User: The target is a flavin reductase family protein from an Acidobacteriota bacterium, possibly a single domain: MENQRTPPPASAMDPKLFRKAMGCFATGVTIVTTKSEGALYGMTVNSFTSVSLQPMLILVCLANDARTTPAVEARGSFVVNILEEQQVALSNRFAWSEDDRFVNLNYTLNEYDLPVLPGCVAHLVCRVHRVDPGSDHIIVVGEVVKAEFREAAPLLFFRGGYFSLGDNV

The starting design is a 78-residue minibinder: MLTLKELLEEFEKEYGKGRTKPLFKKVDEMIEKKGSDSLSTKVEAIRMFADYDEDLMYEFIDFAKKKGFKVPDIFYGV

Computed backbone of the complex, before any changes:
């Protein structure tokens, strides 16, 4: 009947085509923040999704070579800061810069001693639930222990660019 | 390590021929106004390439990474 049910290994798949395809999936933009051994860490991430309702789980994918990645693992908790539509500069600061991410930034430390970024649409305070391998990243599954949000429009990422919401369709 | 200006000059040698010549002229003008190594200059260059052609933007991202520049994961969809 069916002789070929499983796709072949992806050894010939064009990585550029993969990125273009992934770019079609519009996302919000987050900054994952934590504090470990007295230092503050944060990085821009759009590989974020909800996972479960009971327990309330999300995940983020963190690059193995990012300084924030081992800090999240060592701390065991983190904040997902969901960006507001005007926060392109904040996104670029935590995406590109290696130094000075928190210098002259009006962040706060919450009741868990975790950095919370100003002006965001939402914050999710997370306890690390599980860490799974993802090749050149780790998959961090977080249990949401506190969430805050406000009425504001989110920053979007689509086809390598930043966008705001359009009108309702 | 290359400066942002040197990186863009090398990228122009490979990708600034034909229809992209006017784009690279505008990129050169932008660099002269902003300075070659600022974060805002890097961000604006990427926007200009993406506005022209998504494929050109990804070619620049890959070129930059190959030359030792750090490139944020958000451009790789992970």
């Amino acid at each position: 009947m069916e002789n070929q049910r499983t796709p072949p290994p992806a050894s010939a798949m064009d990585p550029k085509l993969f990125r273009k395809a992934m770019g079609c999936f519009a996302t919000g933009v987050t900054i994952v923040t934590t504090k470990s051994e007295g230092a503050l860490y944060g990085m821009t991430v759009n590989s974020f999704t909800s996972v479960s309702l009971q327990p309330m789980l999300i995940l983020v994918c963190l690059a193995n070579d990012a300084r924030t990645t081992p800090a999240v693992e060592a701390r065991g908790s983190f904040v997902v800061n969901i960006l507001e539509e005007q926060q392109v500069a904040l996104s670029n600061r935590f995406a590109w810069s290696e130094d000075d991410r928190f210098v002259n930034l009006n962040y706060t430390l919450n009741e868990y001693d975790l950095p919370v970024l100003p002006g965001c649409v939402a914050h999710l305070v997370c306890r690390v639930h599980r860490v799974d391998p993802g090749s050149d990243h780790i998959i961090v599954v977080g249990e949401v222990v506190k969430a805050e949000f406000r009425e504001a429009a989110p920053l979007l990422f689509f086809r390598g660019g930043y966008f705001s919401l359009g009108d309702n369709v | 390590m290359l400066t942002l200006k040197e990186l863009l000059e090398e990228f122009e040698k490979e990708y600034g021929k034909g229809r992209t010549k006017p784009l690279f002229k505008k990129v050169d003008e932008m660099i002269e106004k902003k300075g070659s190594d600022s974060l805002s200059t890097k961000v604006e260059a990427i926007r200009m390439f993406a506005d022209y052609d998504e494929d050109l933007m990804y070619e620049f991202i890959d070129f930059a990474k190959k030359k030792g520049f750090k490139v944020p994961d958000i451009f790789y969809g992970v």

How does it sit?

Advisor: All structures and outcomes here come from a prediction model, so real binding may differ. The binder's third helix lies against target Asn92 and Trp96, while its fourth forms salt bridges with target Lys16, Arg19 and Lys20. Its tail loop reaches target Trp96, Glu98, His137 and Phe157. Each candidate is compared with the reference, the best design so far.

User: What does L39K do?

Advisor: Predicted binding is weaker. Binder Leu39, in the third helix, rests on target Trp96, and lysine may replace that hydrophobic contact poorly. That is an inference, as the candidate has no reliable placement.

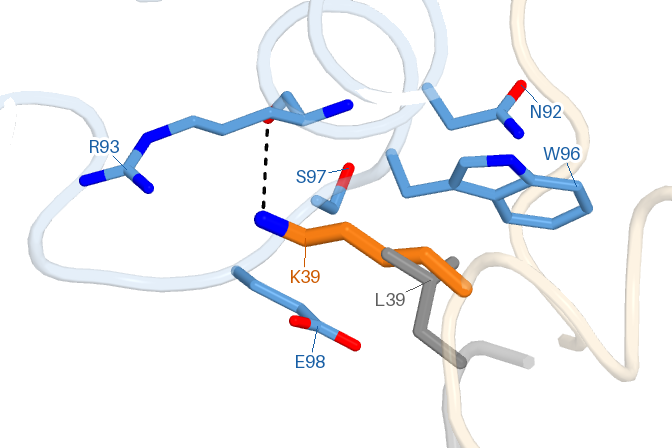
L39K near target Trp96 and Glu98, with the old side chain gray, the new one orange and target residues blue. In every panel, a dashed line is a polar contact in that particular model; the discussion ignores those that don't recur across predictions.

User: And P72R, in the tail?

Advisor: Computed binding goes down. Binder Pro72 nestles against target Ala95 and Trp96, where arginine may be too bulky. The model cannot settle on a pose.

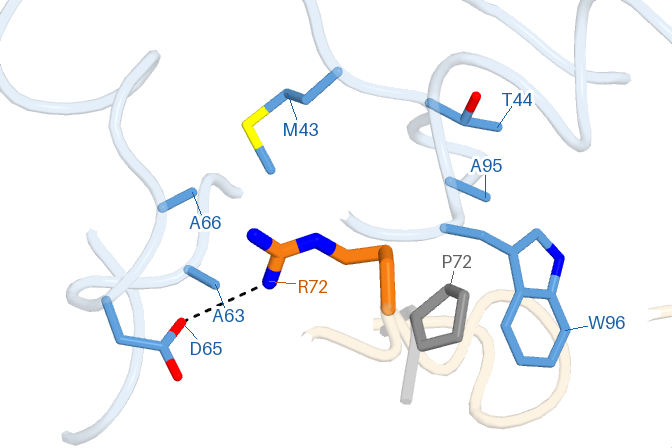
P72R beside target Thr44, Ala95 and Trp96.

User: What about L39R?

Advisor: Predicted binding is about the same. Binder Arg39 keeps leucine's contact with target Trp96, adds Arg93 and Glu98, and forms a salt bridge with Asp100, though binder Phe75 leaves Trp96. Positive charge alone therefore seems not to explain the lysine result. The reference keeps leucine.

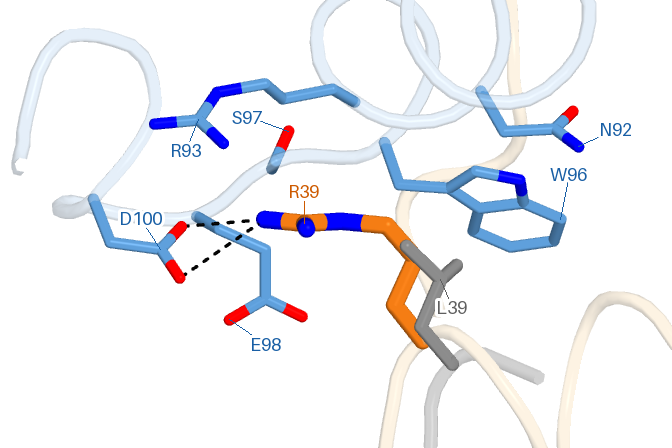
L39R with target Arg93, Trp96, Glu98 and Asp100.

User: How does K70Y fare?

Advisor: Computed binding holds roughly level, so the reference stays. In the tail, binder Lys70 has a salt bridge with target Glu98. Tyrosine instead lies against Trp96 and Glu98 and hydrogen-bonds to the Ala95 backbone, apparently an even trade.

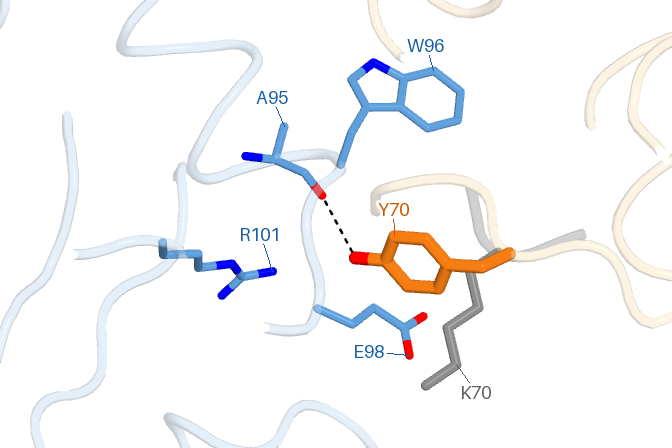
K70Y among target Ala95, Trp96 and Glu98.

User: What happens with M48I+M57Y+Y58L?

Advisor: Predicted binding is weaker, and the placement is uncertain. Binder Met48 has no lasting target contact and Met57 only grazes the target, but Tyr58, in the fourth helix, leans on target Arg19 and Lys20. Losing that ring may hurt, though the swaps are not separated.

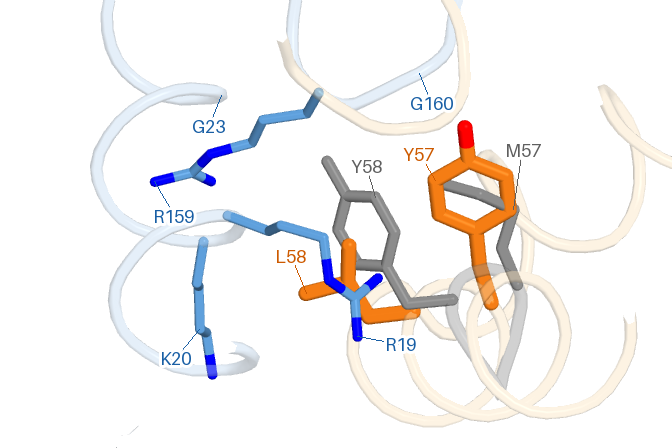
Y58L and M57Y near target Arg19, Lys20, Arg159 and Gly160.

User: And K42D+E54Y+P72I?

Advisor: Down goes computed binding, with no dependable pose. In the reference, binder Lys42 touches target Trp96, Glu54 touches Arg159, and Pro72 touches Ala95 and Trp96. Disturbing any of these could be responsible.

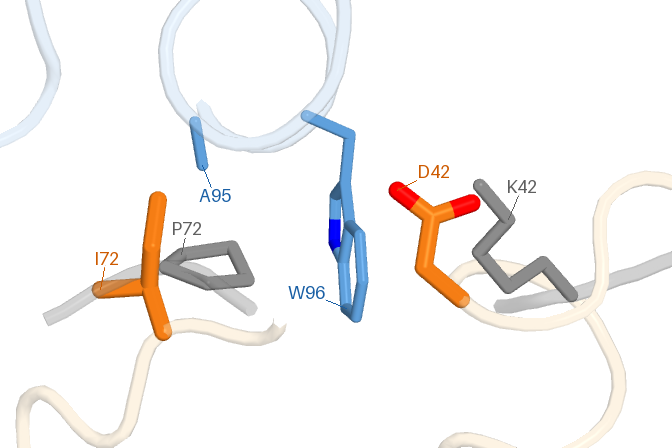
P72I and K42D, laid onto the reference pose, near target Ala95 and Trp96.

User: What comes of K42G+M57F+K70E?

Advisor: Predicted binding is weaker, and the arrangement is unresolved. Glycine removes the binder side chain resting on target Trp96 and may loosen the third helix, while Glu70 reverses the charge facing target Glu98. No single swap can be blamed.

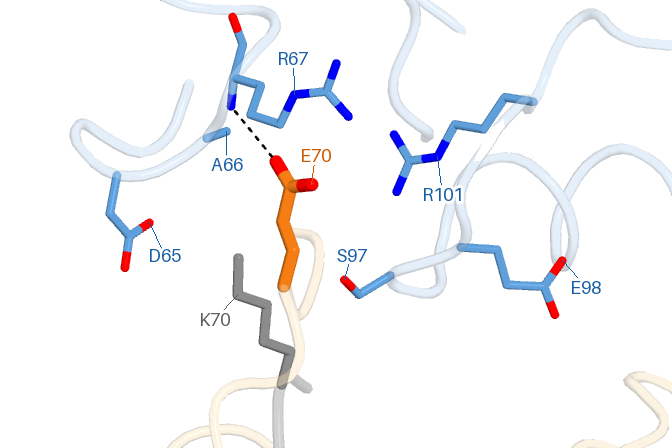
K70E near target Arg67, Ser97, Glu98 and Arg101.

User: Does V78I matter?

Advisor: Computed binding hardly moves. The binder's terminal residue still touches target His137 but loses its backbone hydrogen bond to target Ser47. Valine stays.

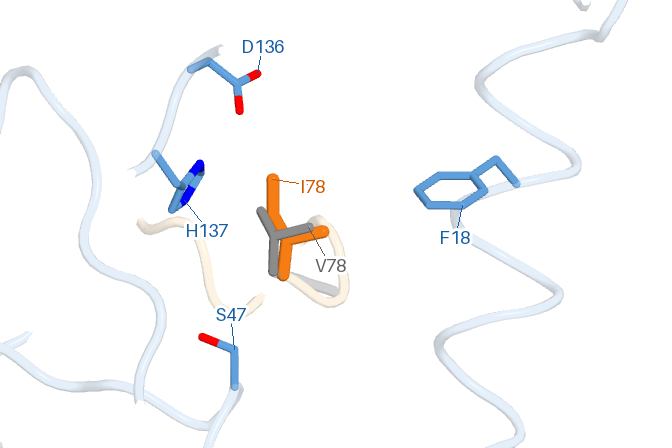
V78I beside target Ser47 and His137.

User: How about E32K+I61L+K70E?

Advisor: Predicted binding is stronger, and this becomes the reference. Binder positions 32 and 61 make no steady target contact before or after. Glu70 gives up lysine's salt bridge with target Glu98, settles against Trp96 and Ser97, and hydrogen-bonds to Ser97, including its backbone. Those bonds may help, but the gain belongs to the whole set.

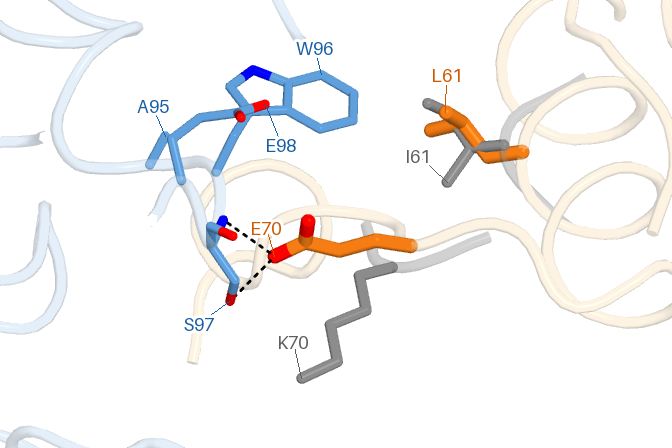
K70E and I61L with target Trp96, Ser97 and Glu98.

User: What does L2I+M57F+P72S give?

Advisor: Computed binding is essentially unchanged, so the reference stands. Replacing proline, binder Ser72 hydrogen-bonds to the backbones of target Thr44 and Ala95, while Phe57 loses methionine's contact with target Gly160. The pose shifts: binder Leu39, Lys42 and Ile46 leave target Trp96, and Leu4 arrives. Gains and losses may cancel.

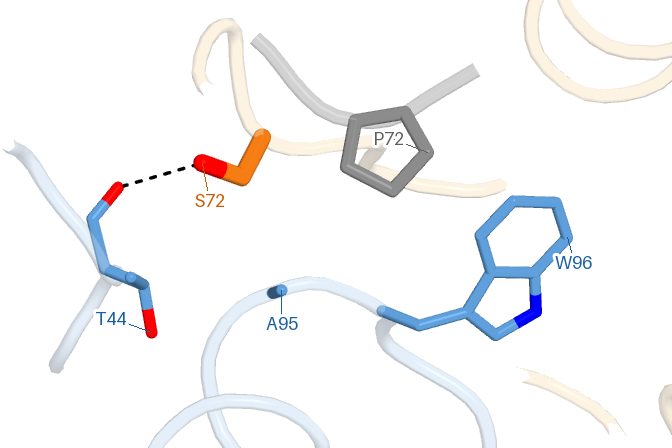
P72S with target Thr44, Ala95 and Trp96.

User: And I74M alone?

Advisor: Predicted binding is weaker. In the tail, binder Ile74 sits against target Asn46, Phe157 and Tyr162; methionine keeps these and reaches Thr44. However, binder Glu70 loses its contact with target Trp96 and its bond to the Ser97 backbone, which may outweigh the extra reach.

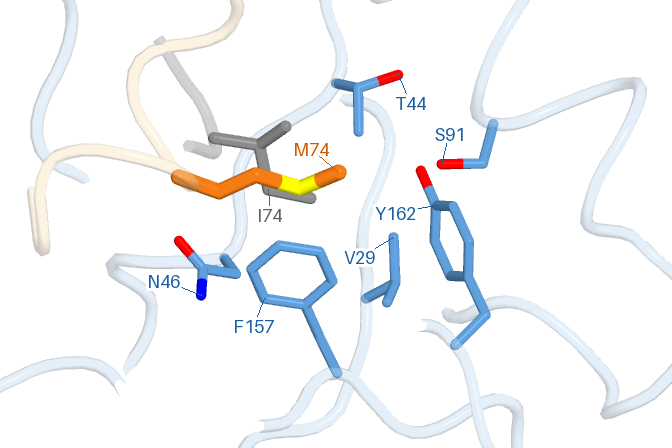
I74M among target Thr44, Asn46, Phe157 and Tyr162.

User: What about V43A+Y52E+E70K?

Advisor: Computed binding goes down, with no trustworthy pose. Alanine shortens binder Val43, which touches target Asn92, and lysine replaces the glutamate bonded to target Ser97. Binder Tyr52 has no steady target contact but could support the fold. Any of them might contribute.

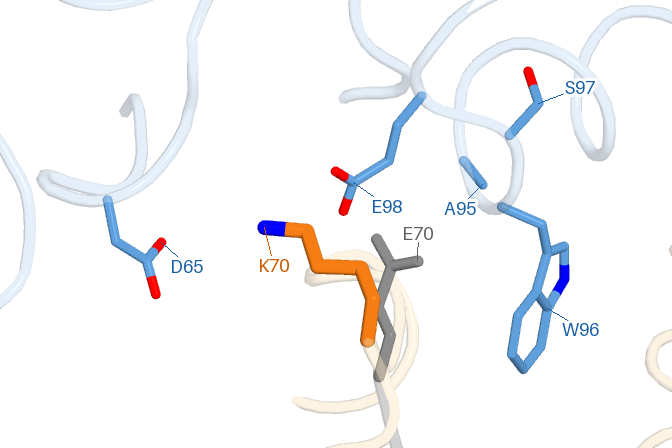
E70K near target Trp96, Ser97 and Glu98.

User: How does R47M+M57F+I74M compare?

Advisor: Predicted binding is much stronger, making this the reference. Binder Met47, in the third helix, meets target Tyr162, whereas arginine had no steady contact. Met74 also touches Tyr162 and adds Thr44, while Phe57 comes away from Gly160. The pose shifts: binder Val43 gains target Trp96, Glu54 pairs with Lys20, and Asp55 switches from Lys20 to Lys16. Since I74M alone lowers computed binding, the methionines may work together, but nothing isolates the cause.

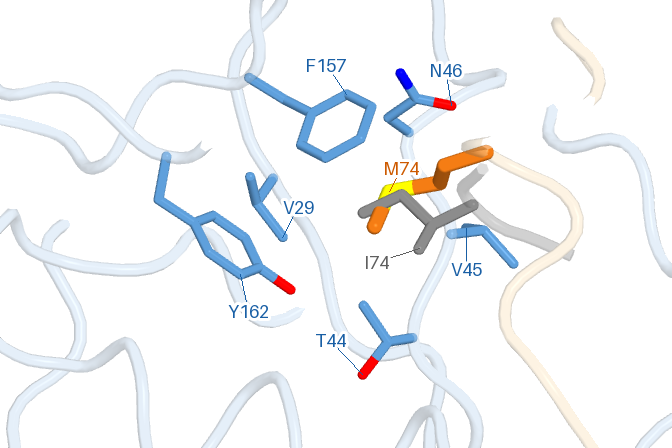
I74M with target Thr44, Asn46, Phe157 and Tyr162.

User: And V43H+L61R+E70S?

Advisor: Computed binding goes down sharply, and the model cannot place the binder with confidence. In the shifted reference, binder Val43 and Leu61 both touch target Trp96, and Glu70 forms salt bridges with target Arg67 and Arg101. Putting polar side chains against the tryptophan while removing that negative charge plausibly undermines both patches.

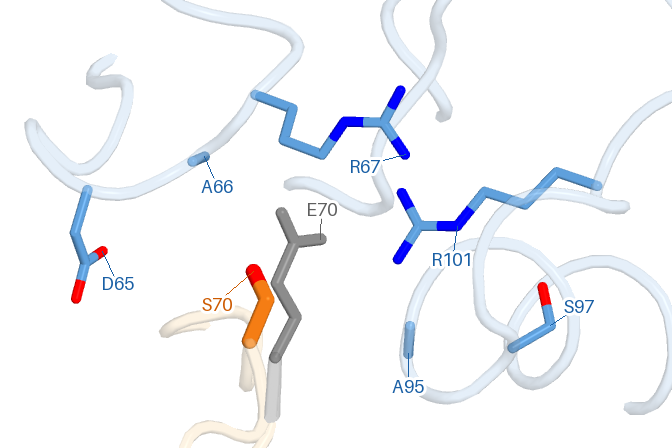
E70S near target Arg67, Ser97 and Arg101.

User: What does E70K do by itself?

Advisor: Predicted binding is far weaker. Binder Lys70 finds a salt bridge with target Asp65, but glutamate's bridges to Arg67 and Arg101 and its bond to the Arg67 backbone are gone. Lysine suits Glu98 in the starting pose; here, the nearby arginines appear to favor an acid.

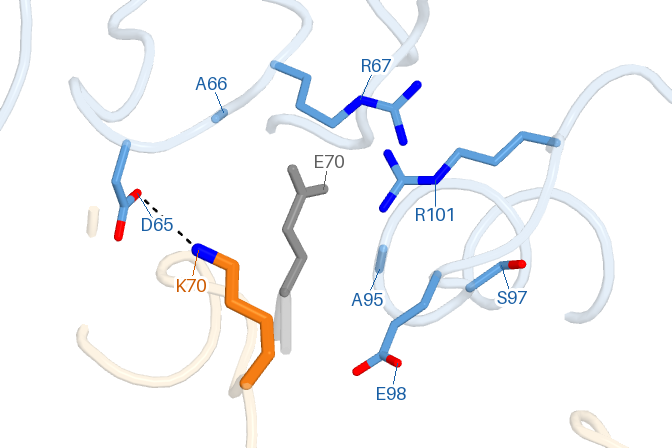
E70K among target Asp65, Arg67 and Arg101.

User: What about L61F+F69R+Y76F?

Advisor: Computed binding goes down steeply. Binder Phe61 and Arg69 still touch target Trp96, and Arg69 adds a bond to its backbone and a salt bridge with Glu98. Position 76 remains peripheral. Binder Val71 loses Trp96, so the hydrophobic cluster may be disturbed, but the contacts do not explain so large a drop.

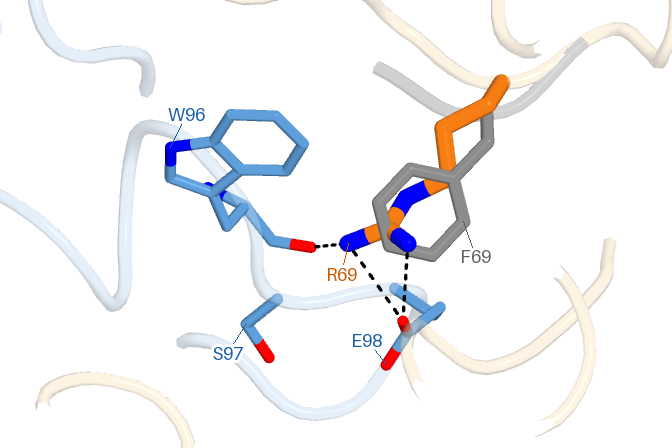
F69R beside target Trp96, Ser97 and Glu98.

User: And P72S alone?

Advisor: Predicted binding is stronger, and the swap joins the reference. Binder Ser72 loses proline's contact with target Trp96, keeps Ala95, and hydrogen-bonds to the Thr44 and Ala95 backbones. Serine offers a hydroxyl and a backbone NH, both absent from proline, which probably explains the gain.

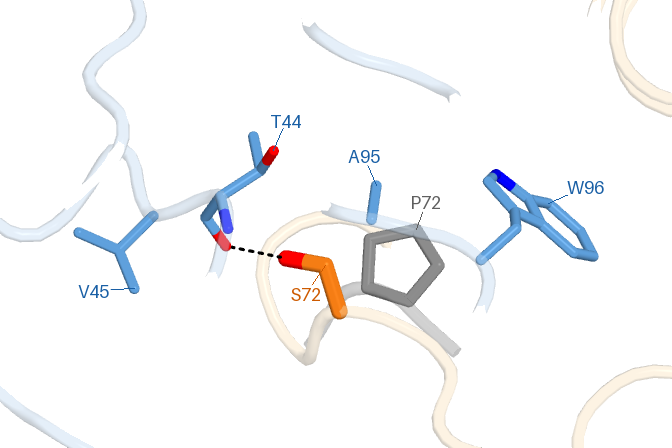
P72S against target Thr44, Ala95 and Trp96.

User: Which design comes out best overall?

Advisor: That candidate, carrying E32K+R47M+M57F+I61L+K70E+P72S+I74M. Its modelled interface is confident, and its predicted binding is much stronger than the start's.

Its sequence is: MLTLKELLEEFEKEYGKGRTKPLFKKVDEMIKKKGSDSLSTKVEAIMMFADYDEDLFYEFLDFAKKKGFEVSDMFYGV

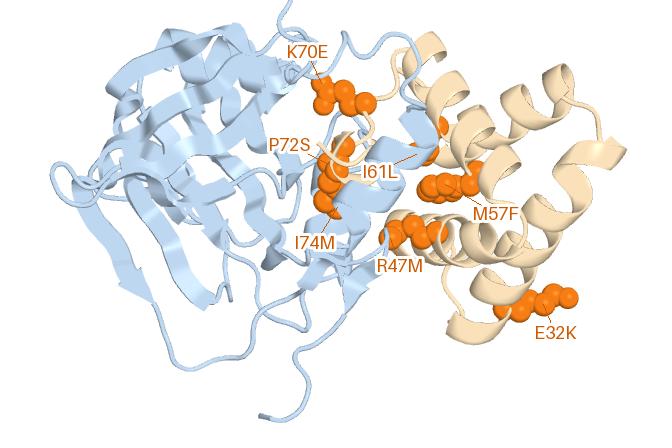
The final complex, with the target pale blue, the binder pale orange and side chains that differ from the start as orange spheres.

User: What does this target want from a binder?

Advisor: The predictions favor hydrophobic side chains around target Trp96, supplied by binder Leu39, Val43, Leu61, Phe69, Val71 and Phe75. Binder Met47 and Met74 cover target Tyr162, with Met74 also reaching Phe157, though their benefit appears only within a combination.

The clearest single-swap preferences are in the binder's tail: glutamate at 70, facing target Arg67 and Arg101, and small, hydrogen-bonding serine at 72, facing the Thr44 and Ala95 backbones. In the fourth helix, acidic Glu54 and Asp55 match target Lys20 and Lys16, while Tyr58 holds Arg19.

The predictions disfavor lysine at binder position 39, arginine at 72 and, in the final pose, lysine at 70. Combinations that put polar residues into the cluster around target Trp96 also fare poorly, even when they add a salt bridge.